# Nanobody mutations against a Sulfurovum LprI-like protein

A loop methionine, lying just ahead of a helix, marked the binding site on the lysozyme inhibitor LprI-like N-terminal domain-containing protein from uncultured Sulfurovum sp. The binder was a 116-residue nanobody. Structures and outcomes alike came from computation, with nothing measured at the bench.

Target sequence: MKKTITLCLALLLGTSIYALAEGGIECKEDGTQMEMNKCAYDDFLRADRELNHIYQALRRAKRENILYLRNLRKAQKAWLVYRDADLDAQFSCEGGDLRSCFGSMYGLSLNSAKAELTNQRIKILREQLEEANL

Starting nanobody: QVQLVESGGGLVRTGGSLRLSCAASGSKFGILGVKWYRQAPGLQREWIATILMYGSAYYASSVEGRFTGSRENEETVYLYLNNLEPEDTAVYYCEVGFRGQPRDYWGQGTQVTVSS

Here is the predicted structure of the unmutated complex.
């Protein structure tokens, strides 16, 4: 009897080790579709970590400018909402059944798009960080 | 009706180069991504590359560093084959996913032959 415990939630918290033990998926470019999808998801996670790194470095560089820090936090929150809304538009599926709108490349493409949008934000914040260090 | 055509195959000497293309016609929607496969006589089909519209690219270890995928536009993806070896002789196929299409599409294949 196949034990199918499907965890539909991606957890970035302290439960990650437990989720990996139960149903973790490894990135394998030549693997199953789920293993291929994981490769694109890992690319997004790397971009997310880099964005957080750049964001925190920028906050440190501008730590004496309270108005800038408040506005940067507001901008970052708005950007996260925009990113996810833009992806919802690009991957719209009338009726909600993804199988009616997409083939096997949905997960790969969605995660790749999320990573690219995140990389675009990294570029913008990195430029501000470079200016702050002049 | 979506039609998918691979092209750019041919006969080339060891060390040569080719550019394969995977071109879609008849689709209202852009390409999401392309997977490239090859099948040599008597062997199972082998995945060799995945090229996504947003720029992510993945390669099998057998071709990494020699093959490079690129997106030309909403309808065409290329695979550049460099430093070809006789072991690269195969029929090359693309599998393409589109926005708003419930399945992937496959081309008929393009033959690559690498002579010693």
């Amino acid at each position: 009897m196949k034990k199918t415990i499907t965890l539909c939630l991606a957890l970035l918290l302290g439960t990650s080790i437990y989720a990996l033990a139960e149903g973790g998926i490894e990135c394998k470019e030549d693997g199953t579709q789920m293993e291929m999808n994981k490769c694109a998801y890992d690319d997004f996670l790397r971009a997310d970590r880099e964005l957080n790194h750049i964001y925190q470095a920028l906050r440190r560089a501008k730590r004496e400018n309270i108005l800038y820090l408040r506005n940067l936090r507001k901008a970052q929150k708005a950007w996260l909402v925009y990113r996810d809304a833009d992806l919802d538009a690009q991957f719209s599926c009338e009726g909600g059944d993804l199988r009616s709108c997409f083939g096997s490349m949905y997960g790969l493409s969605l995660n790749s798009a999320k990573a690219e949008l995140t990389n675009q934000r990294i570029k913008i914040l990195r430029e501000q960080l470079e200016e702050a260090n002049l | 009706q979506v039609q998918l055509v691979e092209s750019g195959g041919g006969l080339v000497r060891t060390g040569g180069s080719l550019r394969l293309s995977c071109a879609a016609s008849g689709s209202k929607f852009g390409i999401l991504g392309v997977k490239w496969y090859r099948q040599a006589p008597g062997l199972q089909r082998e995945w060799i590359a995945t090229i996504l519209m947003y720029g992510s690219a993945y390669y099998a270890s057998s071709v990494e560093g020699r093959f490079t995928g690129s997106r030309e536009n909403e309808e065409t993806v290329y695979l550049y084959l460099n430093n070809l070896e006789p072991e690269d002789t195969a029929v090359y196929y693309c599998e393409v996913g589109f926005r708003g299409q419930p399945r992937d599409y496959w081309g008929q294949g393009t033959q690559v032959t690498v002579s010693s």

That methionine, target M105, lay against binder K35 and E95. CDR3 paired with the backbone of target C101 to G103, while CDR2 covered the helix running from target L108 to E116. Numbering is sequential along each chain, and residues belong to the binder unless labelled as the target's. Each design was compared with the parent sequence, meaning the best design up to that point.

1. L32I/Y54V lowered predicted affinity for the target. In CDR1, I32 kept the leucine's packing but lost its backbone hydrogen bond to target S109. In CDR2, Y54 had hydrogen-bonded to target Q90 and lain against target Q90, A113 and E116, whereas the short valine reached only the alanine. These losses probably weakened the fit.

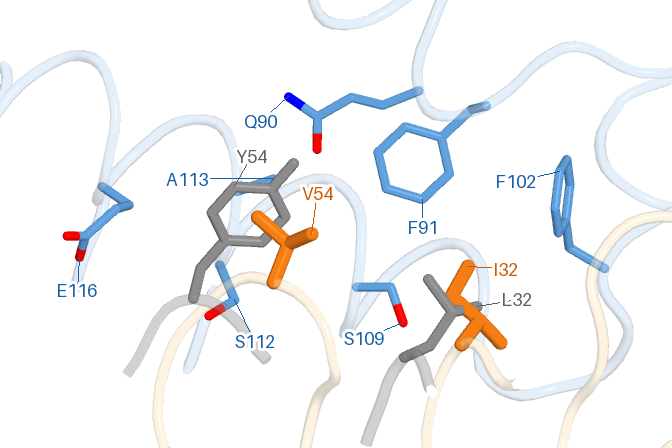
L32I/Y54V near target Q90, S109 and A113, with old side chains gray, new ones orange and target residues blue. Only one of the repeated predictions is pictured each time, with dashes for its possible hydrogen bonds; the text follows the consensus of the predictions, so the two can differ.

2. Carrying G33Q/G97Y, the binder formed a far weaker predicted interaction than the parent sequence. Both glycines, in CDR1 and CDR3 respectively, had just grazed target M105. The variant could not be placed reliably, perhaps because large side chains crowded the methionine.

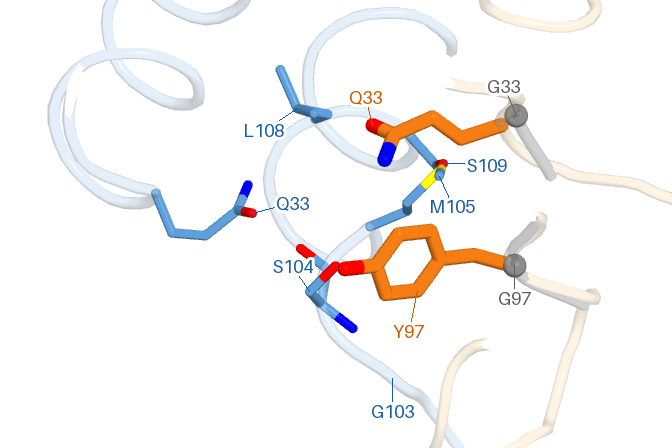
G33Q/G97Y overlaid on the parent pose, near target S104, M105 and L108.

3. Against the parent sequence, R99I/G100P ranked far lower for predicted binding. In CDR3, R99 had made only glancing contacts, but G100 had hydrogen-bonded to the backbone of target C101. No dependable complex emerged. Proline restricts the backbone and lacks an amide hydrogen, so it may have upset that pairing.

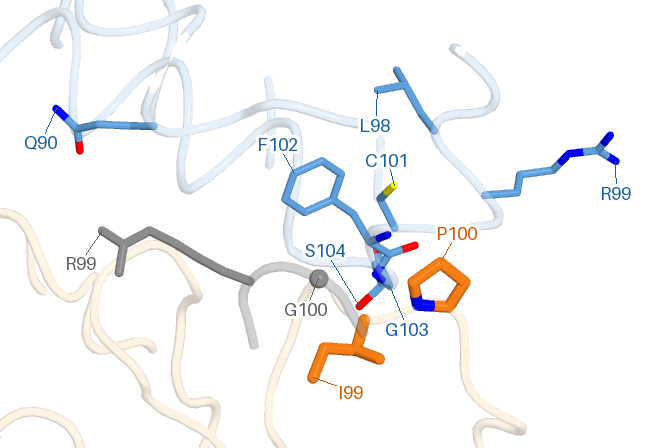
R99I/G100P overlaid on the parent pose, near target Q90, C101 and F102.

4. With L32Y/Y54L, the binder was predicted to bind more tightly, and this became the parent sequence. Y32 gave up target F91 and the backbone bond to target S109, but packed against target M105 and hydrogen-bonded to the backbone of target G103. L54 lost the tyrosine's hydrogen bond and settled against target Q90 and F91. A ring with a polar tip plausibly suited the target loop, although neither mutation was tested alone.

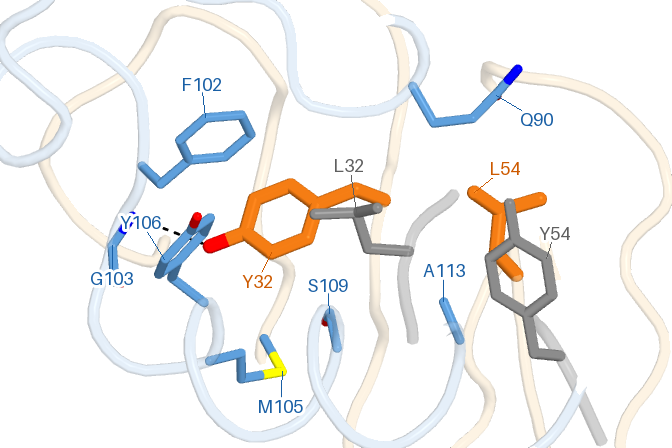
L32Y/Y54L among target Q90, F102, G103 and M105.

5. P102I/R103F left the nanobody a far weaker predicted binder. In CDR3, P102 had rested on target S100, and R103 had skimmed target G103. The variant's placement was uncertain, possibly because the rigid proline had helped shape the loop.

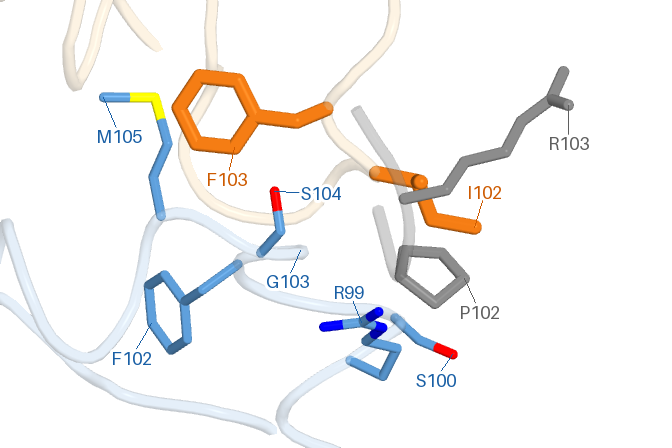
P102I/R103F beside target S100, F102 and G103.

6. V34M/P102L yielded a far looser binder in the prediction, with no reliable bound arrangement. V34 in CDR1 had scarcely reached target M105, so a longer side chain there may have disturbed the nanobody's own packing. The proline that met target S100 was also removed again.

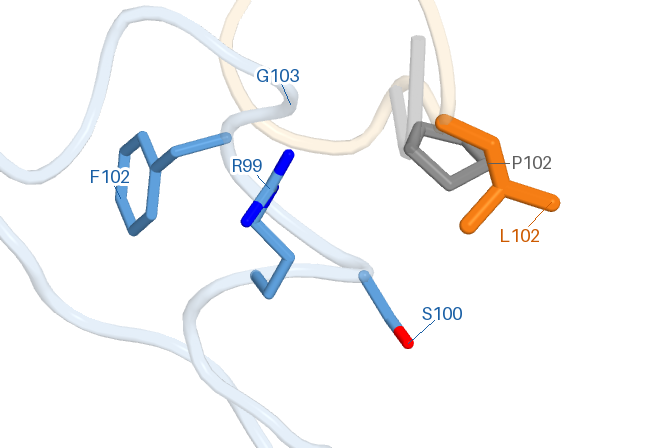
P102L beside target R99, S100 and F102.

7. G33A/S56G improved predicted affinity, and both mutations were carried forward. The new methyl group of A33 packed against target M105, which glycine had only brushed, and probably filled a small gap. In CDR2, G56 kept the backbone hydrogen bond to target S112, a contact that needed no side chain.

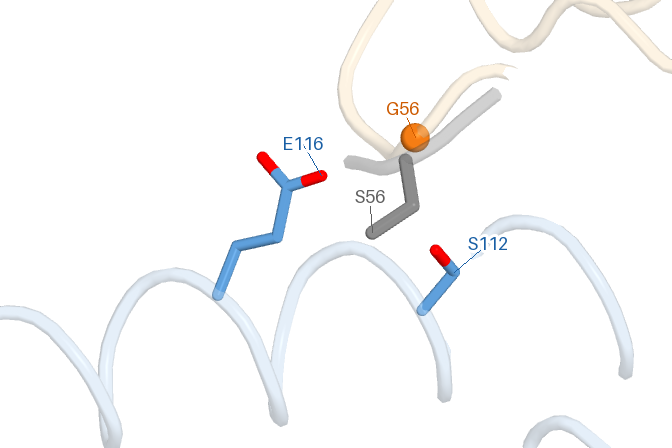
S56G beside target S112 and E116.

8. Carrying G56H/G100V, the binder formed a much weaker modelled interaction. The glycines had made backbone hydrogen bonds to target S112 and C101, respectively. Bulkier, less flexible residues may have strained those bonds, but the complex was too uncertain to tell.

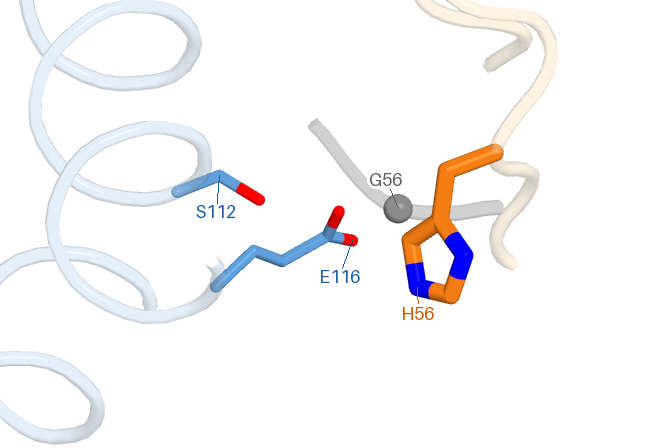
G56H overlaid on the parent pose, near target S112 and E116.

9. Compared with the parent sequence, V96F/R99Q ranked far lower for computed binding. R99 had by then been hydrogen-bonding to the backbone of target Q90, while V96 in CDR3 hardly met target M105. No trustworthy pose resulted. Glutamine may have been too short for the bond, or phenylalanine too large for the base of the loop.

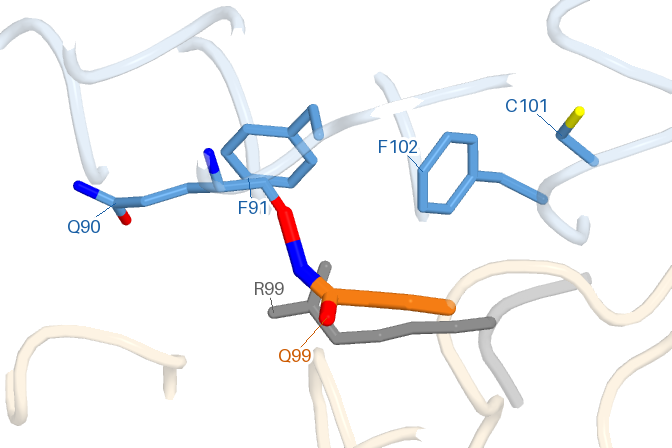
R99Q near target Q90, F91 and F102.

10. With L52F/L54A, the binder was predicted to bind more loosely. In CDR2, F52 added target S112 to the leucine's contacts with target L108 and S109, but A54 no longer packed against target Q90 and F91. G56 and Y58 lost their hydrogen bonds to target S112, with Y58 bonding to target D43 instead. The gains apparently did not offset the losses.

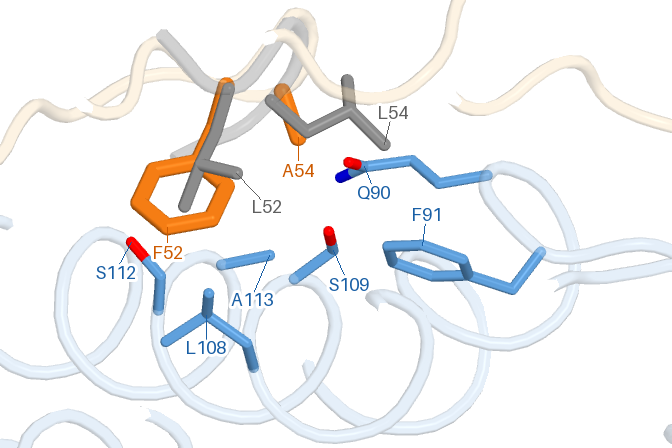
L52F/L54A among target Q90, F91, L108 and S112.

11. L54I/G55A left the nanobody about as good a predicted binder, and the parent sequence was retained. I54 kept target Q90 and F91 and added target A113. A55 packed against target S112 and A113, which glycine had only skimmed. Loss of the bond between G56 and target S112 may have cancelled the extra packing.

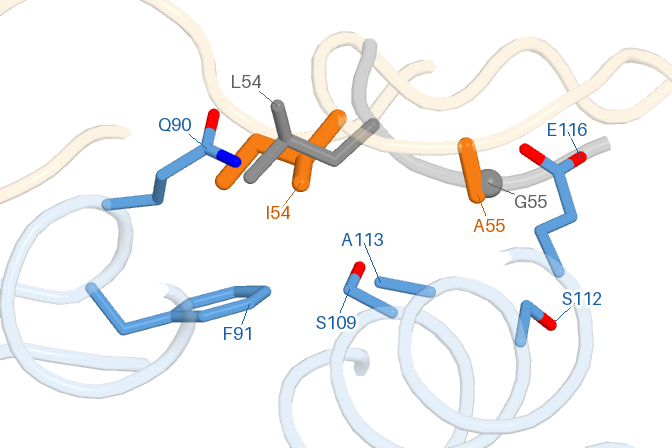
L54I/G55A among target Q90, F91, S112 and A113.

12. L52V/Q101S yielded a tighter predicted binder, which became the parent sequence. V52 kept target L108 and S109 and also met target S112, while S101 in CDR3 preserved the backbone bonds to target C101 and G103. T50 gained target L108, although L54 lost target F91. Y58 met target E29 and moved its hydrogen bond from target S112 to target D43. The smaller side chains may have let the binder seat better.

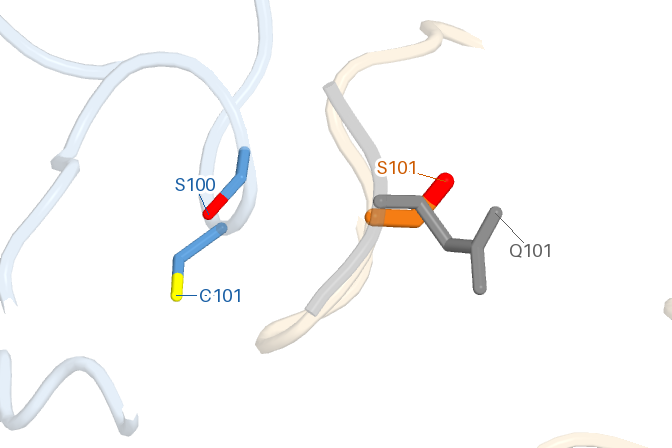
Q101S beside target S100 and C101.

13. G55Y/G100Y worsened predicted affinity. Y55 packed against target A113, E116 and L117, and Y100 lay against target C101 while keeping its backbone bond. However, V52 lost target L108, L54 lost target Q90, and G56 lost its bond to target S112, suggesting that the added bulk displaced CDR2.

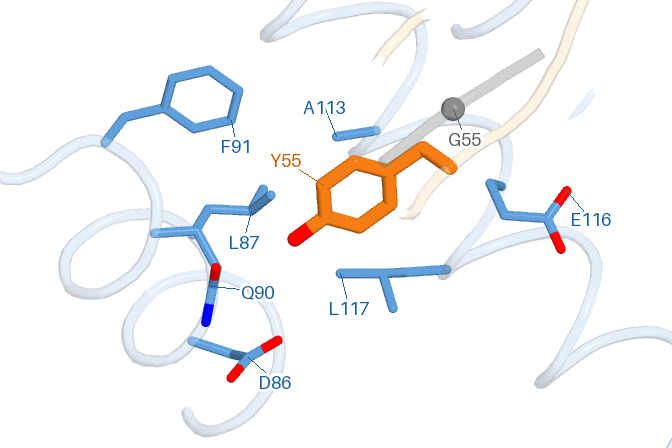
G55Y near target A113, E116 and L117.

14. Carrying Y58K/G100E, the binder formed a predicted interaction that roughly matched that of the parent sequence, which was kept. In CDR2, K58 replaced the tyrosine's hydrogen bond with salt bridges to target E29 and D43. E100 kept the pairing with target C101 and bonded to the backbone of target E94, but brought two negative charges together. That repulsion, with lost CDR2 contacts to target L108 and S112, may have balanced the gains.

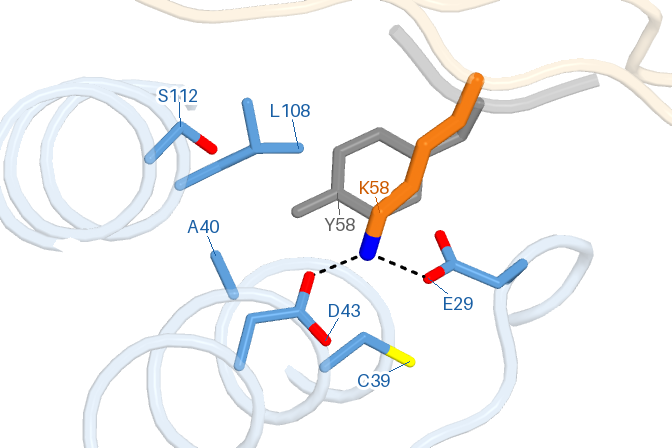
Y58K near target E29 and D43.

15. Against the parent sequence, G56D/G97D ranked far lower for predicted binding. G56 had bonded to target S112, and G97 had sat at the edge of target M105. The variant had no convincing placement, perhaps because burying a carboxylate beside a nonpolar methionine is costly.

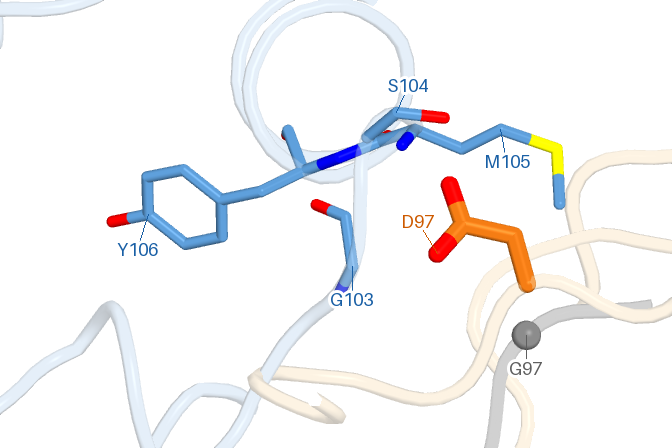
G97D overlaid on the parent pose, near target S104, M105 and Y106.

16. With V96M/P102F, the binder was predicted to bind far more loosely. M96, like valine, only grazed target M105. F102 exchanged the proline's packing against target S100 for faint contacts along target R99 to G103, suggesting that a larger hydrophobic group could not reproduce the proline's fit.

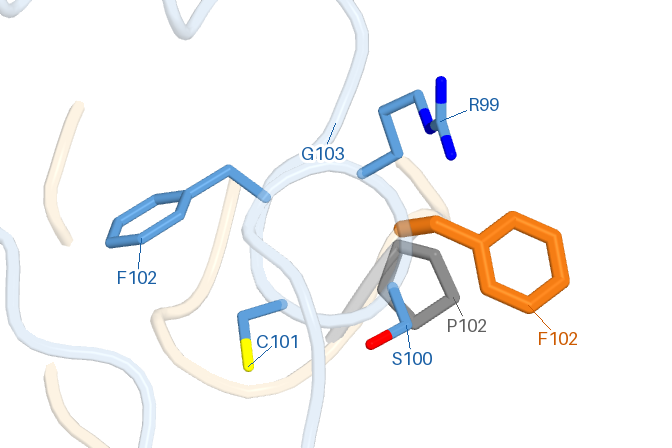
P102F alongside target R99 to G103.

17. Y32F/G100F left the nanobody a far weaker binder in the prediction. F32 kept the ring's packing but, lacking a hydroxyl, lost the hydrogen bond to target G103. F100 retained the backbone bond to target C101. The missing hydroxyl was a plausible cause, although G100F could also have contributed.

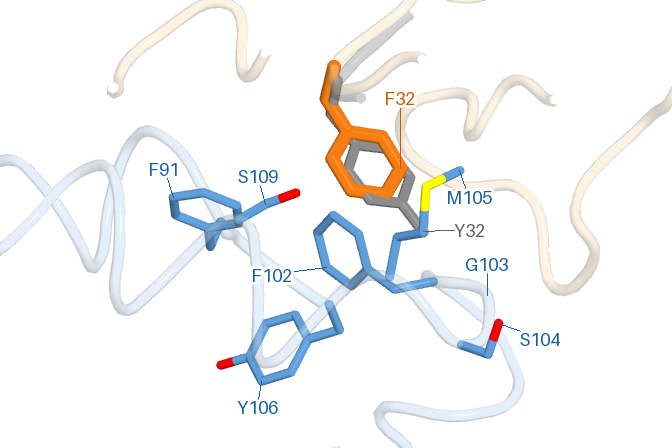
Y32F among target F102, G103, M105 and S109.

18. G55S/G100S yielded a far looser predicted binder. S55 packed against and hydrogen-bonded to target S112, and S100 kept the pairing with target C101. G56 lost its bond to target S112, V52 lost target L108, and Y58 lost target E29. Similar losses had cost less in other designs, so the contacts did not explain the size of this drop.

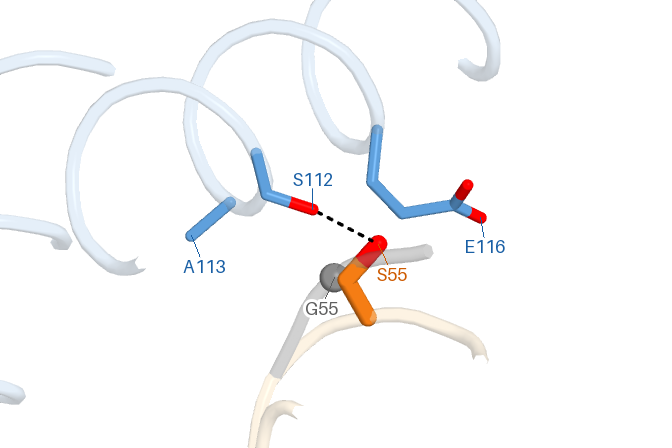
G55S beside target S112, A113 and E116.

The best sequence overall was design 12, which carried L32Y/G33A/L52V/Y54L/S56G/Q101S. It ranked far above the starting nanobody for predicted binding, and its interface was modelled with confidence.

Final nanobody: QVQLVESGGGLVRTGGSLRLSCAASGSKFGIYAVKWYRQAPGLQREWIATIVMLGGAYYASSVEGRFTGSRENEETVYLYLNNLEPEDTAVYYCEVGFRGSPRDYWGQGTQVTVSS

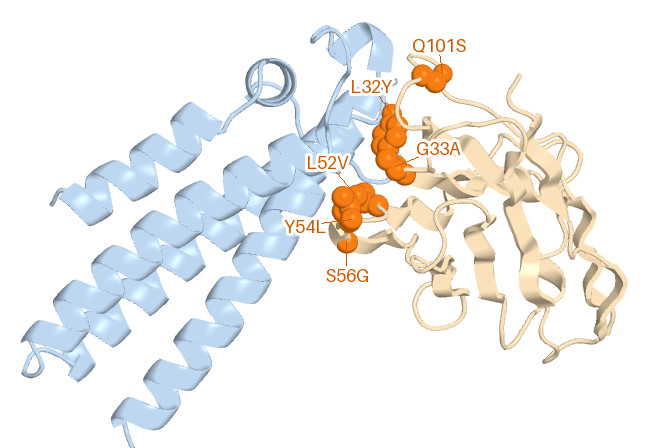
The whole final complex, with the target pale blue, the binder pale orange and side chains that differ from the start as orange spheres.

Because mutations came in pairs, the preferences at single positions remained inferences. Around target M105, the predictions favored a tyrosine at 32, able both to pack and to hydrogen-bond, with a small alanine at 33 and glycine at 97. Along the target helices, they favored compact valine at 52, leucine or isoleucine at 54, glycine or alanine at 55, and glycine at 56. Position 58 accommodated tyrosine or lysine facing the acidic target E29 and D43. K35, W47 and D104 also contributed contacts but were never varied.

In CDR3, the predictions favored keeping R99 against the backbone of target Q90, G100 and S101 paired with the target loop, and P102 on target S100. They disfavored designs that replaced R99 or P102, enlarged V96, put bulk or charge at 56 or 97, or shortened 54 to valine or alanine. Glycine was the safest choice at 100, where only the design containing glutamate kept level with its parent sequence.